# Nanobody design against an archaeal winged helix-turn-helix protein

The target is a winged helix-turn-helix domain-containing protein from an Altiarchaeales archaeon.

Target sequence: MTYSSSVRDKIFWYIKENPGSCRTEVRDRLGLQNNVSGPAIKELIDRKMVMEGSEKISETTGKSGKALYVASEWQEMLEAQNRLFE

Starting nanobody, numbered sequentially along the chain: QVQLVESGGGLVQAGGSLRLSCAASGSNTDDLIYGWYRQAPGKQRDFLAVIFSNGYTNYADSVKGRFTISRDNAKNTAYLQMNSLKVEDTAVYYCAARYFGPDRNVYWGQGTQVTVSS

The two are predicted to dock like this:
């Protein structure tokens, strides 16, 4: 199953606004399926836009997962918008 | 490869409005992030606005409240609605685009002249 760039970007912005969310929290709070949220989050991590931090207990499933954060380089670029096109 | 073509520039009286368009062509244009910049003679190019594929936007303080960036993915086009124009807004306006994610390539349009007369 594929996912759109709009869904991937929605996940990115959710993590920016809710730093420390884990994969299952992102999935459940955005109402997504695993076969959408999993690959989309993996793409964001592979592209160094999102990074993994410490383990936490998911508030939506009760199971362990890594906290997710927008990577510091992207956080800085969003604060100084002109670097996006440098 | 992405190509960008700006349009909608011209002469306008202070207090007036213009809408600039940036038509994109190429592959995966839904993935593009669009930005608008301007450059007045003898000055550095200034950032104005950015829009992401999910519609998230951000603005330079100098234009916030007067300029609105938008996009229409069905037309592969980004827009800059400019209201309450001032003589100080006179510049060549440039559209820029890049893909969200791996970011080796930034694409630029040719620019469109905006002249605000008093």
């Amino acid at each position: 199953m594929t996912y759109s760039s709009s869904v991937r970007d929605k996940i990115f912005w959710y993590i920016k606004e809710n730093p420390g969310s884990c994969r299952t929290e992102v999935r459940d709070r955005l109402g997504l399926q695993n076969n959408v949220s999993g690959p989309a989050i993996k793409e964001l991590i592979d592209r160094k836009m999102v990074m993994e931090g410490s383990e936490k207990i998911s508030e939506t499933t009760g199971k362990s997962g890594k906290a997710l954060y927008v990577a510091s380089e992207w956080q800085e670029m969003l604060e100084a918008q002109n670097r996006l096109f440098e | 490869q992405v190509q960008l073509v700006e349009s909608g520039g011209g002469l306008v009286q202070a207090g007036g409005s213009l809408r600039l368009s940036c038509a994109a062509s190429g592959s995966n244009t839904d993935d593009l992030i669009y930005g608008w910049y301007r450059q007045a003679p003898g000055k550095q190019r200034d950032f104005l606005a950015v829009i992401f594929s999910n519609g998230y936007t951000n603005y330079a303080d100098s234009v916030k409240g007067r300029f609105t960036i938008s996009r229409d993915n069905a037309k592969n086009t980004a827009y800059l609605q400019m209201n309450s124009l001032k003589v100080e807004d006179t510049a060549v306006y440039y559209c820029a685009a890049r893909y969200f994610g791996p970011d080796r390539n930034v694409y630029w349009g040719q620019g469109t002249q905006v002249t605000v007369s008093s």

Every structure and binding outcome described here is computed, not measured.

## The CDR2 loop

Round 1. The binder substitutions are p.Asn54Glu and p.Tyr56Ile; predicted binding rises over the starting design. The start has no reliable placement on the target, whereas this variant settles into one. Glu54 lies against target Met49 and Trp74, and its backbone hydrogen-bonds to target Arg8. Ile56 touches target Asp9, Phe12, Trp13, Met49 and Trp74, a mostly nonpolar patch that plausibly suits a branched hydrocarbon. The pair shares the credit and becomes the running best.

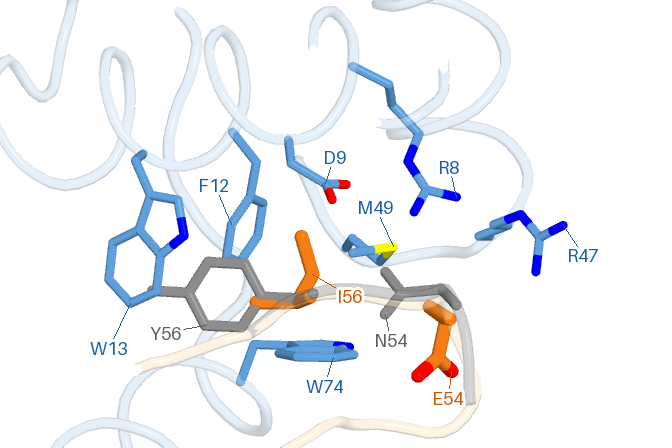
Binder p.Asn54Glu and p.Tyr56Ile are overlaid near target Arg8, Phe12, Trp13 and Trp74, with old side chains gray, new ones orange and target residues blue. These views use one predicted model apiece and draw its polar contacts as dashes; the discussion ignores those that don't recur across predictions.

Round 2. Per the model, binding after p.Ser53Thr and p.Ile56Arg moves upward relative to the running best. Ser53 has no consistent partner, but Thr53 hydrogen-bonds to target Asp9. Arg56 keeps only Trp13 from the isoleucine's patch and adds a salt bridge to target Glu17.

The pose also shifts. Binder Asp31 gains a hydrogen bond to target Ser5 and a salt bridge to Arg8, while binder Glu54 loses its bond to Arg8. Binder Phe52 leaves target Trp74 and Met77 for Trp13. The gain may reflect this whole rearrangement, and both substitutions carry forward.

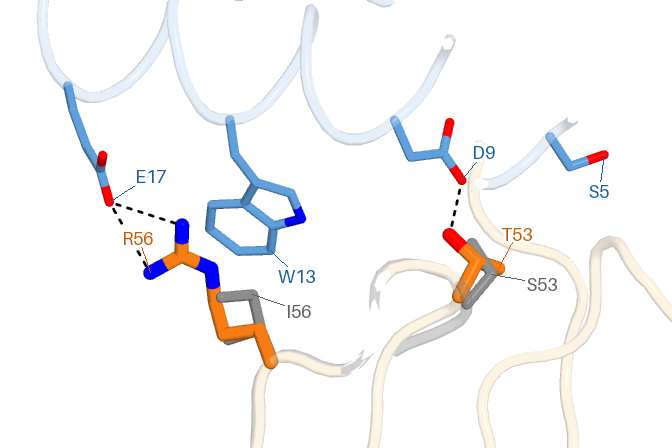
Binder p.Ser53Thr and p.Ile56Arg are overlaid beside target Ser5, Asp9, Trp13 and Glu17.

Round 3. According to the prediction, the p.Phe52His variant binds much worse than the running best. Binder Phe52 sits against target Trp13, Leu78, Gln81 and Leu84, and with histidine the model cannot place the binder reliably. A smaller, more polar ring is probably a poor match for this largely greasy site. Phe52 stays.

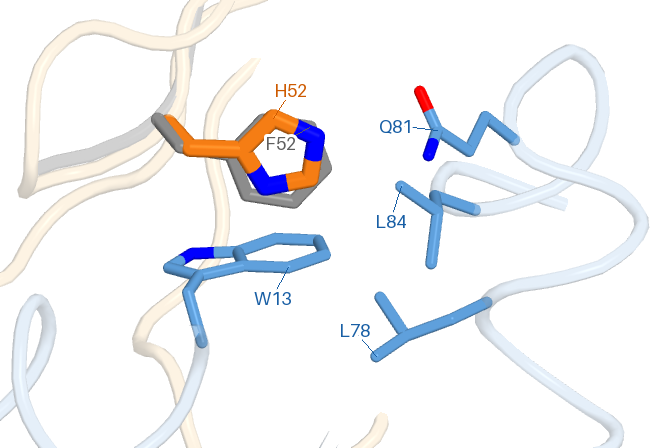
Binder p.Phe52His is overlaid among target Trp13, Leu78, Gln81 and Leu84.

Round 4. The variant with p.Asp30Gly and p.Arg56Glu shows far poorer predicted binding. Binder Asp30, in CDR1, only grazes target Ser5, while Arg56 lies on Trp13 and pairs with Glu17. The variant has no dependable pose. Putting a negative charge opposite Glu17 is a likely cause, although glycine could also loosen CDR1. Neither change is kept.

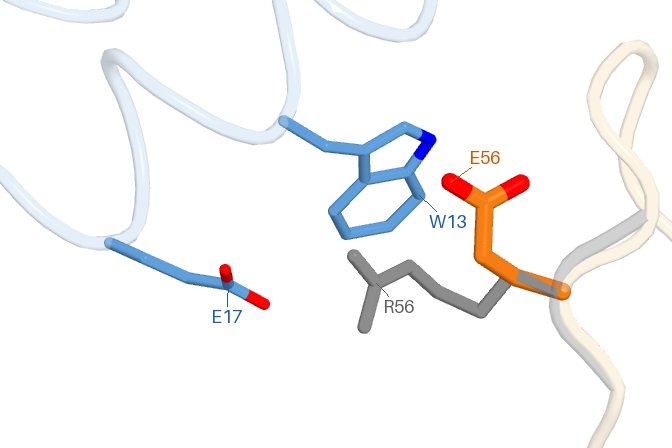
Binder p.Arg56Glu is overlaid beside target Trp13 and Glu17.

## CDR3, CDR2 and the target's C-terminal end

Round 5. The substitution is p.Arg98Met; binding drops sharply, per the model. Binder Arg98, in CDR3, hydrogen-bonds to the backbone of target Leu84 and rests against Phe85. Methionine offers a long, flexible chain but no hydrogen-bond donor, and the pose becomes uncertain. This suggests that nonpolar contact alone is not enough here, and Arg98 remains.

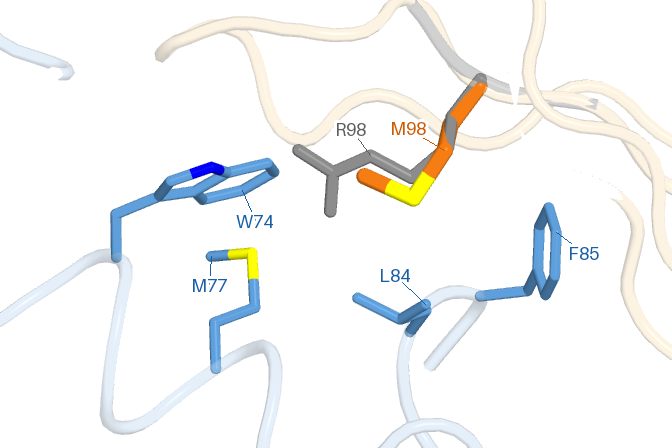
Binder p.Arg98Met is overlaid near target Trp74, Met77, Leu84 and Phe85.

Round 6. With p.Arg98Phe and p.Phe100Leu, modelled binding moves steeply downward from the running best. Binder Phe100 now occupies the patch of target Asp9, Phe12, Trp13, Met49 and Trp74, and its backbone hydrogen-bonds to target Arg47. Leucine offers less surface there, while phenylalanine at 98 cannot reproduce the bond to Leu84. No convincing pose emerges to separate the effects, and both are discarded.

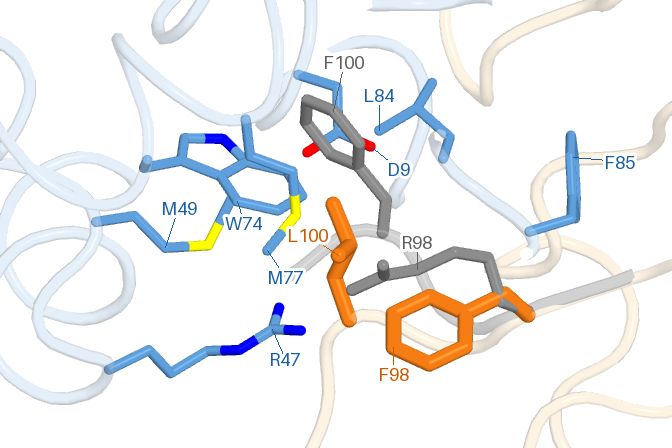
Binder p.Arg98Phe and p.Phe100Leu are overlaid near target Met49, Trp74, Leu84 and Phe85.

Round 7. The variant carrying p.Phe52Ala and p.Arg98Asn is predicted to bind much worse than the running best. Alanine removes the ring that lies between target Trp13 and Leu78. Asparagine can donate a hydrogen bond, but may be too short to reach the target's Leu84 backbone. Either loss could account for the unresolved pose, and the running best stands.

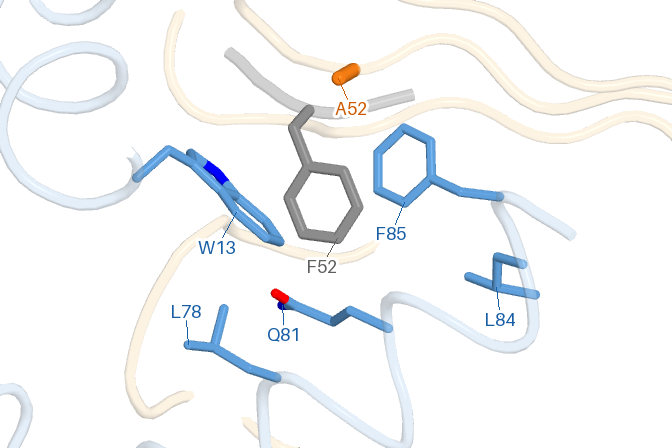
Binder p.Phe52Ala is shown with target Trp13, Leu78, Gln81, Leu84 and Phe85.

Round 8. The p.Phe52Met and p.Arg56Trp variant shows much weaker computed binding. Methionine keeps position 52 nonpolar but gives up the flat ring. Tryptophan at 56 could in principle lie against target Trp13, but cannot form a salt bridge with Glu17. The binder has no settled placement, so hydrophobic character alone seems insufficient for this pair of positions. Both are set aside.

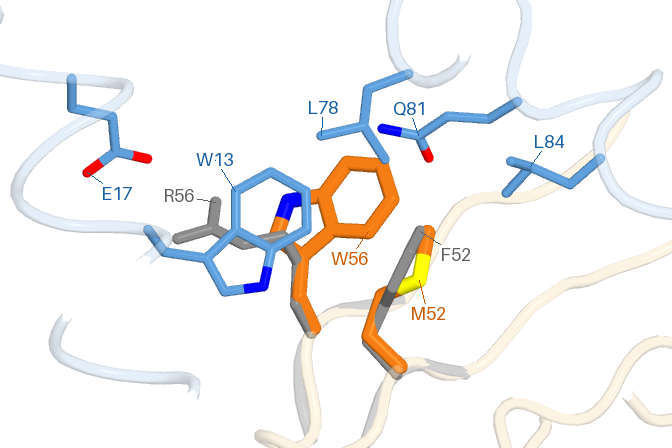
Binder p.Phe52Met and p.Arg56Trp are overlaid near target Trp13, Glu17, Leu78 and Leu84.

## Positions in CDR1, CDR3 and CDR2

Round 9. This round tries p.Thr29Val; predicted binding rises. Neither threonine nor valine at this CDR1 position touches the target consistently, so contacts do not explain the gain. Swapping a hydroxyl for a methyl group might affect how the loop sits, but that is conjecture. Val29 joins the running best.

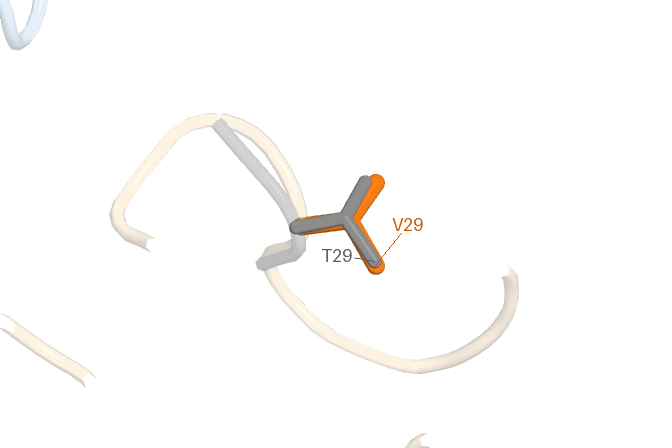
Binder p.Thr29Val is shown with no target residue close enough to draw.

Round 10. Per the model, binding after p.Arg98Ile falls far below the running best. Isoleucine is shorter than arginine and branches near the main chain, and its side chain cannot bond to the target's Leu84 backbone. As with methionine, no trustworthy pose results, even with target Phe85 available as a nonpolar partner. Arg98 is retained.

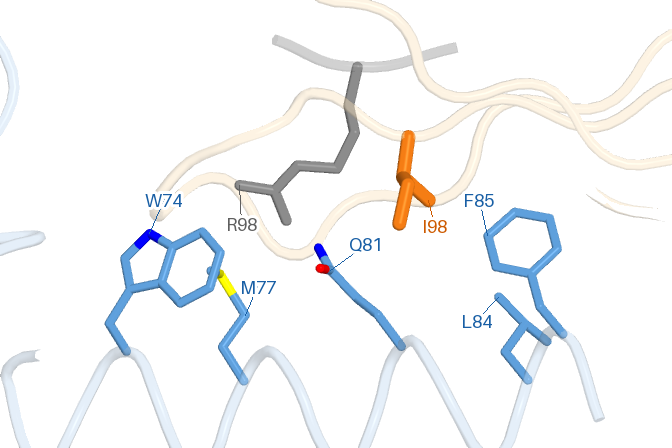
Binder p.Arg98Ile is shown with target Trp74, Met77, Gln81, Leu84 and Phe85.

Round 11. According to the prediction, the p.Gly55Leu variant binds better than the running best. Position 55 lies in CDR2 between binder Glu54 and Arg56, but neither glycine nor leucine makes lasting contact with the target. Leucine restricts the backbone more and might steady those neighbors, though the contacts give no evidence for this. Leu55 carries forward.

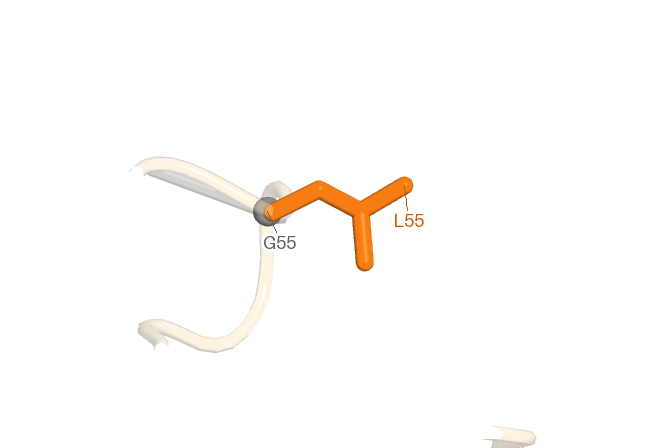
Binder p.Gly55Leu is shown with no target residue near enough to appear.

## The CDR3 loop

Round 12. The p.Phe100Leu variant, this time with no accompanying change, shows far poorer predicted binding. The binder still finds a pose. Leu100 keeps the backbone hydrogen bond to target Arg47 and the contacts with Phe12, Met49 and Trp74, but no longer reaches Asp9 or Trp13. The aromatic ring appears necessary to span the whole patch, so Phe100 stays.

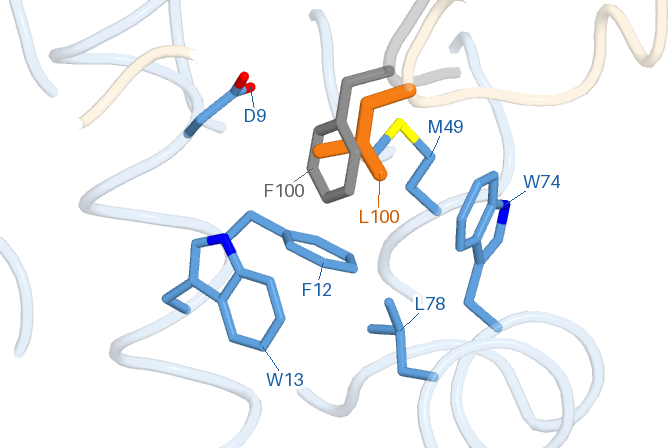
Binder p.Phe100Leu is shown among target Asp9, Phe12, Trp13, Met49 and Trp74.

Round 13. The substitution is p.Arg98Ser; modelled binding drops heavily. Serine is polar, but probably far too short either to bond with the target's Leu84 backbone or to cover Phe85. The binder again lacks a reliable pose. Together with the methionine and isoleucine results, this suggests that the position needs both reach and a donor group. Serine is not adopted.

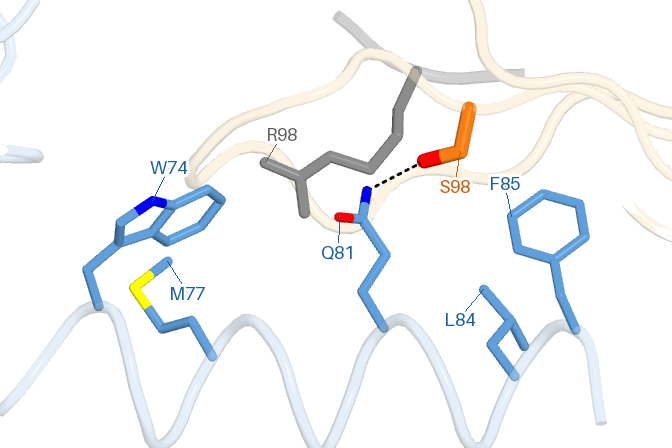
Binder p.Arg98Ser is shown near target Trp74, Met77, Gln81, Leu84 and Phe85.

Round 14. After p.Gly101Ala, predicted binding moves well below the running best. Like glycine, alanine only brushes target Arg47, Met49 and Trp74, and the differences appear elsewhere. Binder Pro102 gains contact with target Lys48, but binder Asp31 loses its hydrogen bond to Ser5, and Glu54 comes away from Ser6 and Lys10. The added methyl may alter the CDR3 turn enough to disturb the other loops' fit. Gly101 remains.

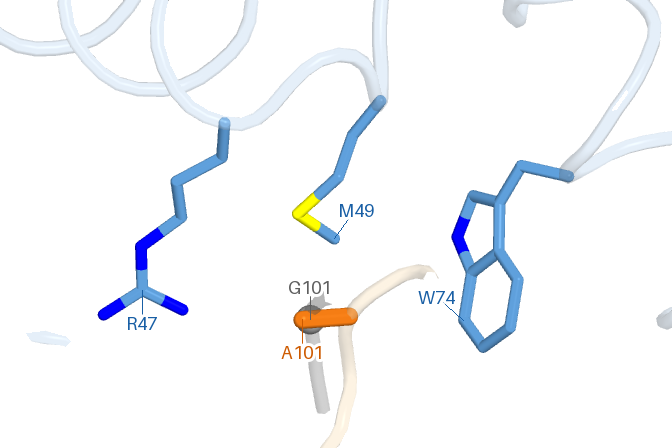
Binder p.Gly101Ala is shown beside target Arg47, Met49 and Trp74.

## Around target Phe85 and Trp13

Round 15. The variant with p.Asn58Arg and p.Val106Ala is predicted to bind worse than the running best. Binder Asn58, in CDR2, makes only glancing contact with target Gln81, whereas Arg58 hydrogen-bonds to the Leu78 backbone. Ala106, in CDR3, still touches target Phe85, with a smaller side chain than valine.

Nearby, binder Tyr37 switches its hydrogen bond from the backbone of target Asn82 to that of Gln81. Binder Phe47 gains contact with Gln81 and Arg98 with Leu84, while Phe52 loses Gln81 and Pro102 loses target Arg47. A new hydrogen bond thus does not guarantee a better prediction. The loss cannot be assigned to either substitution, and neither is kept.

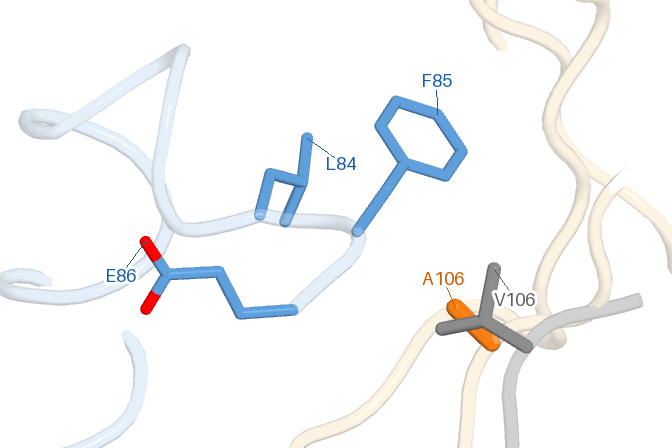
Binder p.Val106Ala is shown with target Leu84, Phe85 and Glu86.

Round 16. The p.Ile33Phe and p.Thr53Ser variant shows much poorer computed binding. Binder Ile33, in CDR1, rests on target Phe85, and a larger ring may crowd that site. Binder Thr53 touches target Ser5 and hydrogen-bonds to Asp9; serine keeps the hydroxyl but lacks the methyl that may help orient it. With no clear pose, both explanations stay tentative, and the pair is dropped.

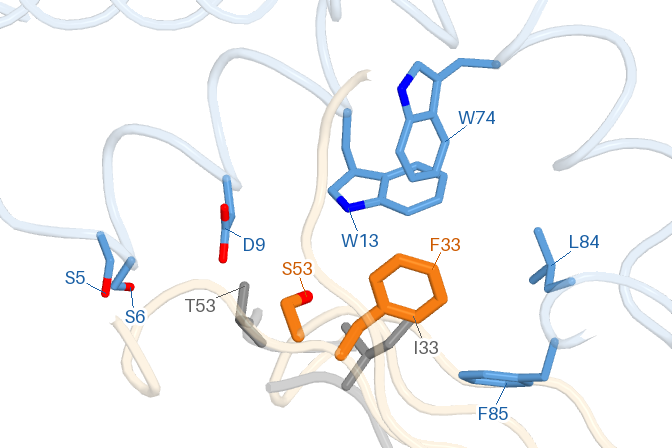
Binder p.Ile33Phe and p.Thr53Ser are shown near target Ser5, Asp9, Leu84 and Phe85.

Round 17. The substitutions are p.Arg56Ala and p.Arg98Lys; binding drops sharply, per the model. Alanine at 56 can neither pair with target Glu17 nor cover Trp13 as arginine does. Lysine at 98 preserves the charge but lacks the flat guanidinium group, and may bond less well to the target's Leu84 backbone. The pose is uncertain and lysine is never tested alone, so its share of the loss is unknown. Both arginines stay.

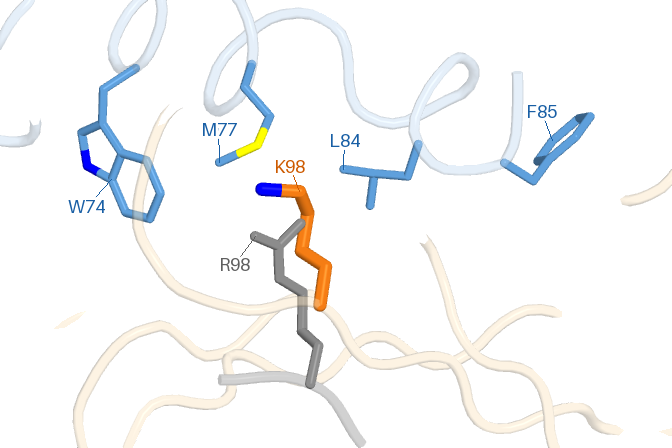
Binder p.Arg98Lys is shown near target Trp74, Met77, Leu84 and Phe85.

## The whole interface

The best design overall comes from round 11 and carries p.Thr29Val, p.Ser53Thr, p.Asn54Glu, p.Gly55Leu and p.Tyr56Arg relative to the start. It is predicted to bind far better than the starting nanobody, with a confidently modelled interface.

Final sequence: QVQLVESGGGLVQAGGSLRLSCAASGSNVDDLIYGWYRQAPGKQRDFLAVIFTELRTNYADSVKGRFTISRDNAKNTAYLQMNSLKVEDTAVYYCAARYFGPDRNVYWGQGTQVTVSS

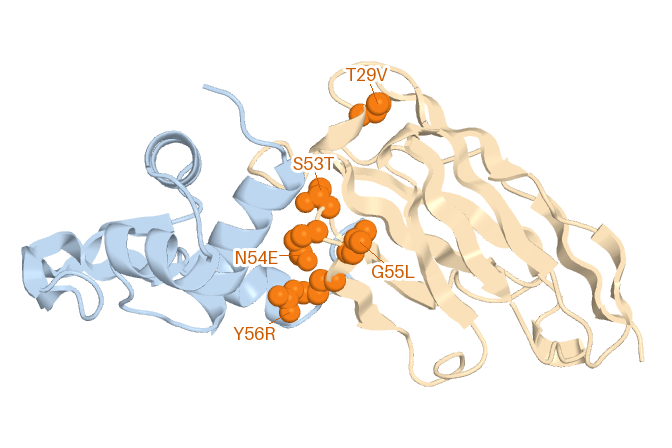
The final complex is shown with the target pale blue, the binder pale orange and side chains that differ from the start as orange spheres.

The predictions favor aromatic rings on both of the patches that meet at target Trp13. Binder Phe52 extends toward Leu78 and Leu84, and Phe100 toward Phe12, Met49 and Trp74. Histidine at 52 and leucine at 100 are each costly alone.

Along the target's N-terminal helix, the favored design supplies polar partners. Binder Asp31 meets Ser5 and Arg8, Thr53 bonds to Asp9, and Arg56 pairs with Glu17. Binder Glu54 lies along Ser6, Asp9 and Lys10 and hydrogen-bonds to Trp13. The case for Thr53, Glu54 and Arg56 rests on paired substitutions.

At the target's C-terminal end, Phe85 is cradled by binder Ile33, Tyr37, Val50, Ala96, Arg98 and Val106. Binder Tyr37 and Arg98 also bond to the target backbone, at Asn82 and Leu84 respectively. Arg98 seems to provide the needed combination of length and hydrogen bonding, as every variant replacing it loses a reliable pose.

The predictions also favor Val29 and Leu55, for reasons the contacts leave open. They argue against replacing Arg98, shrinking either key aromatic ring, adding a side chain at Gly101 and, less directly, removing the positive charge opposite target Glu17.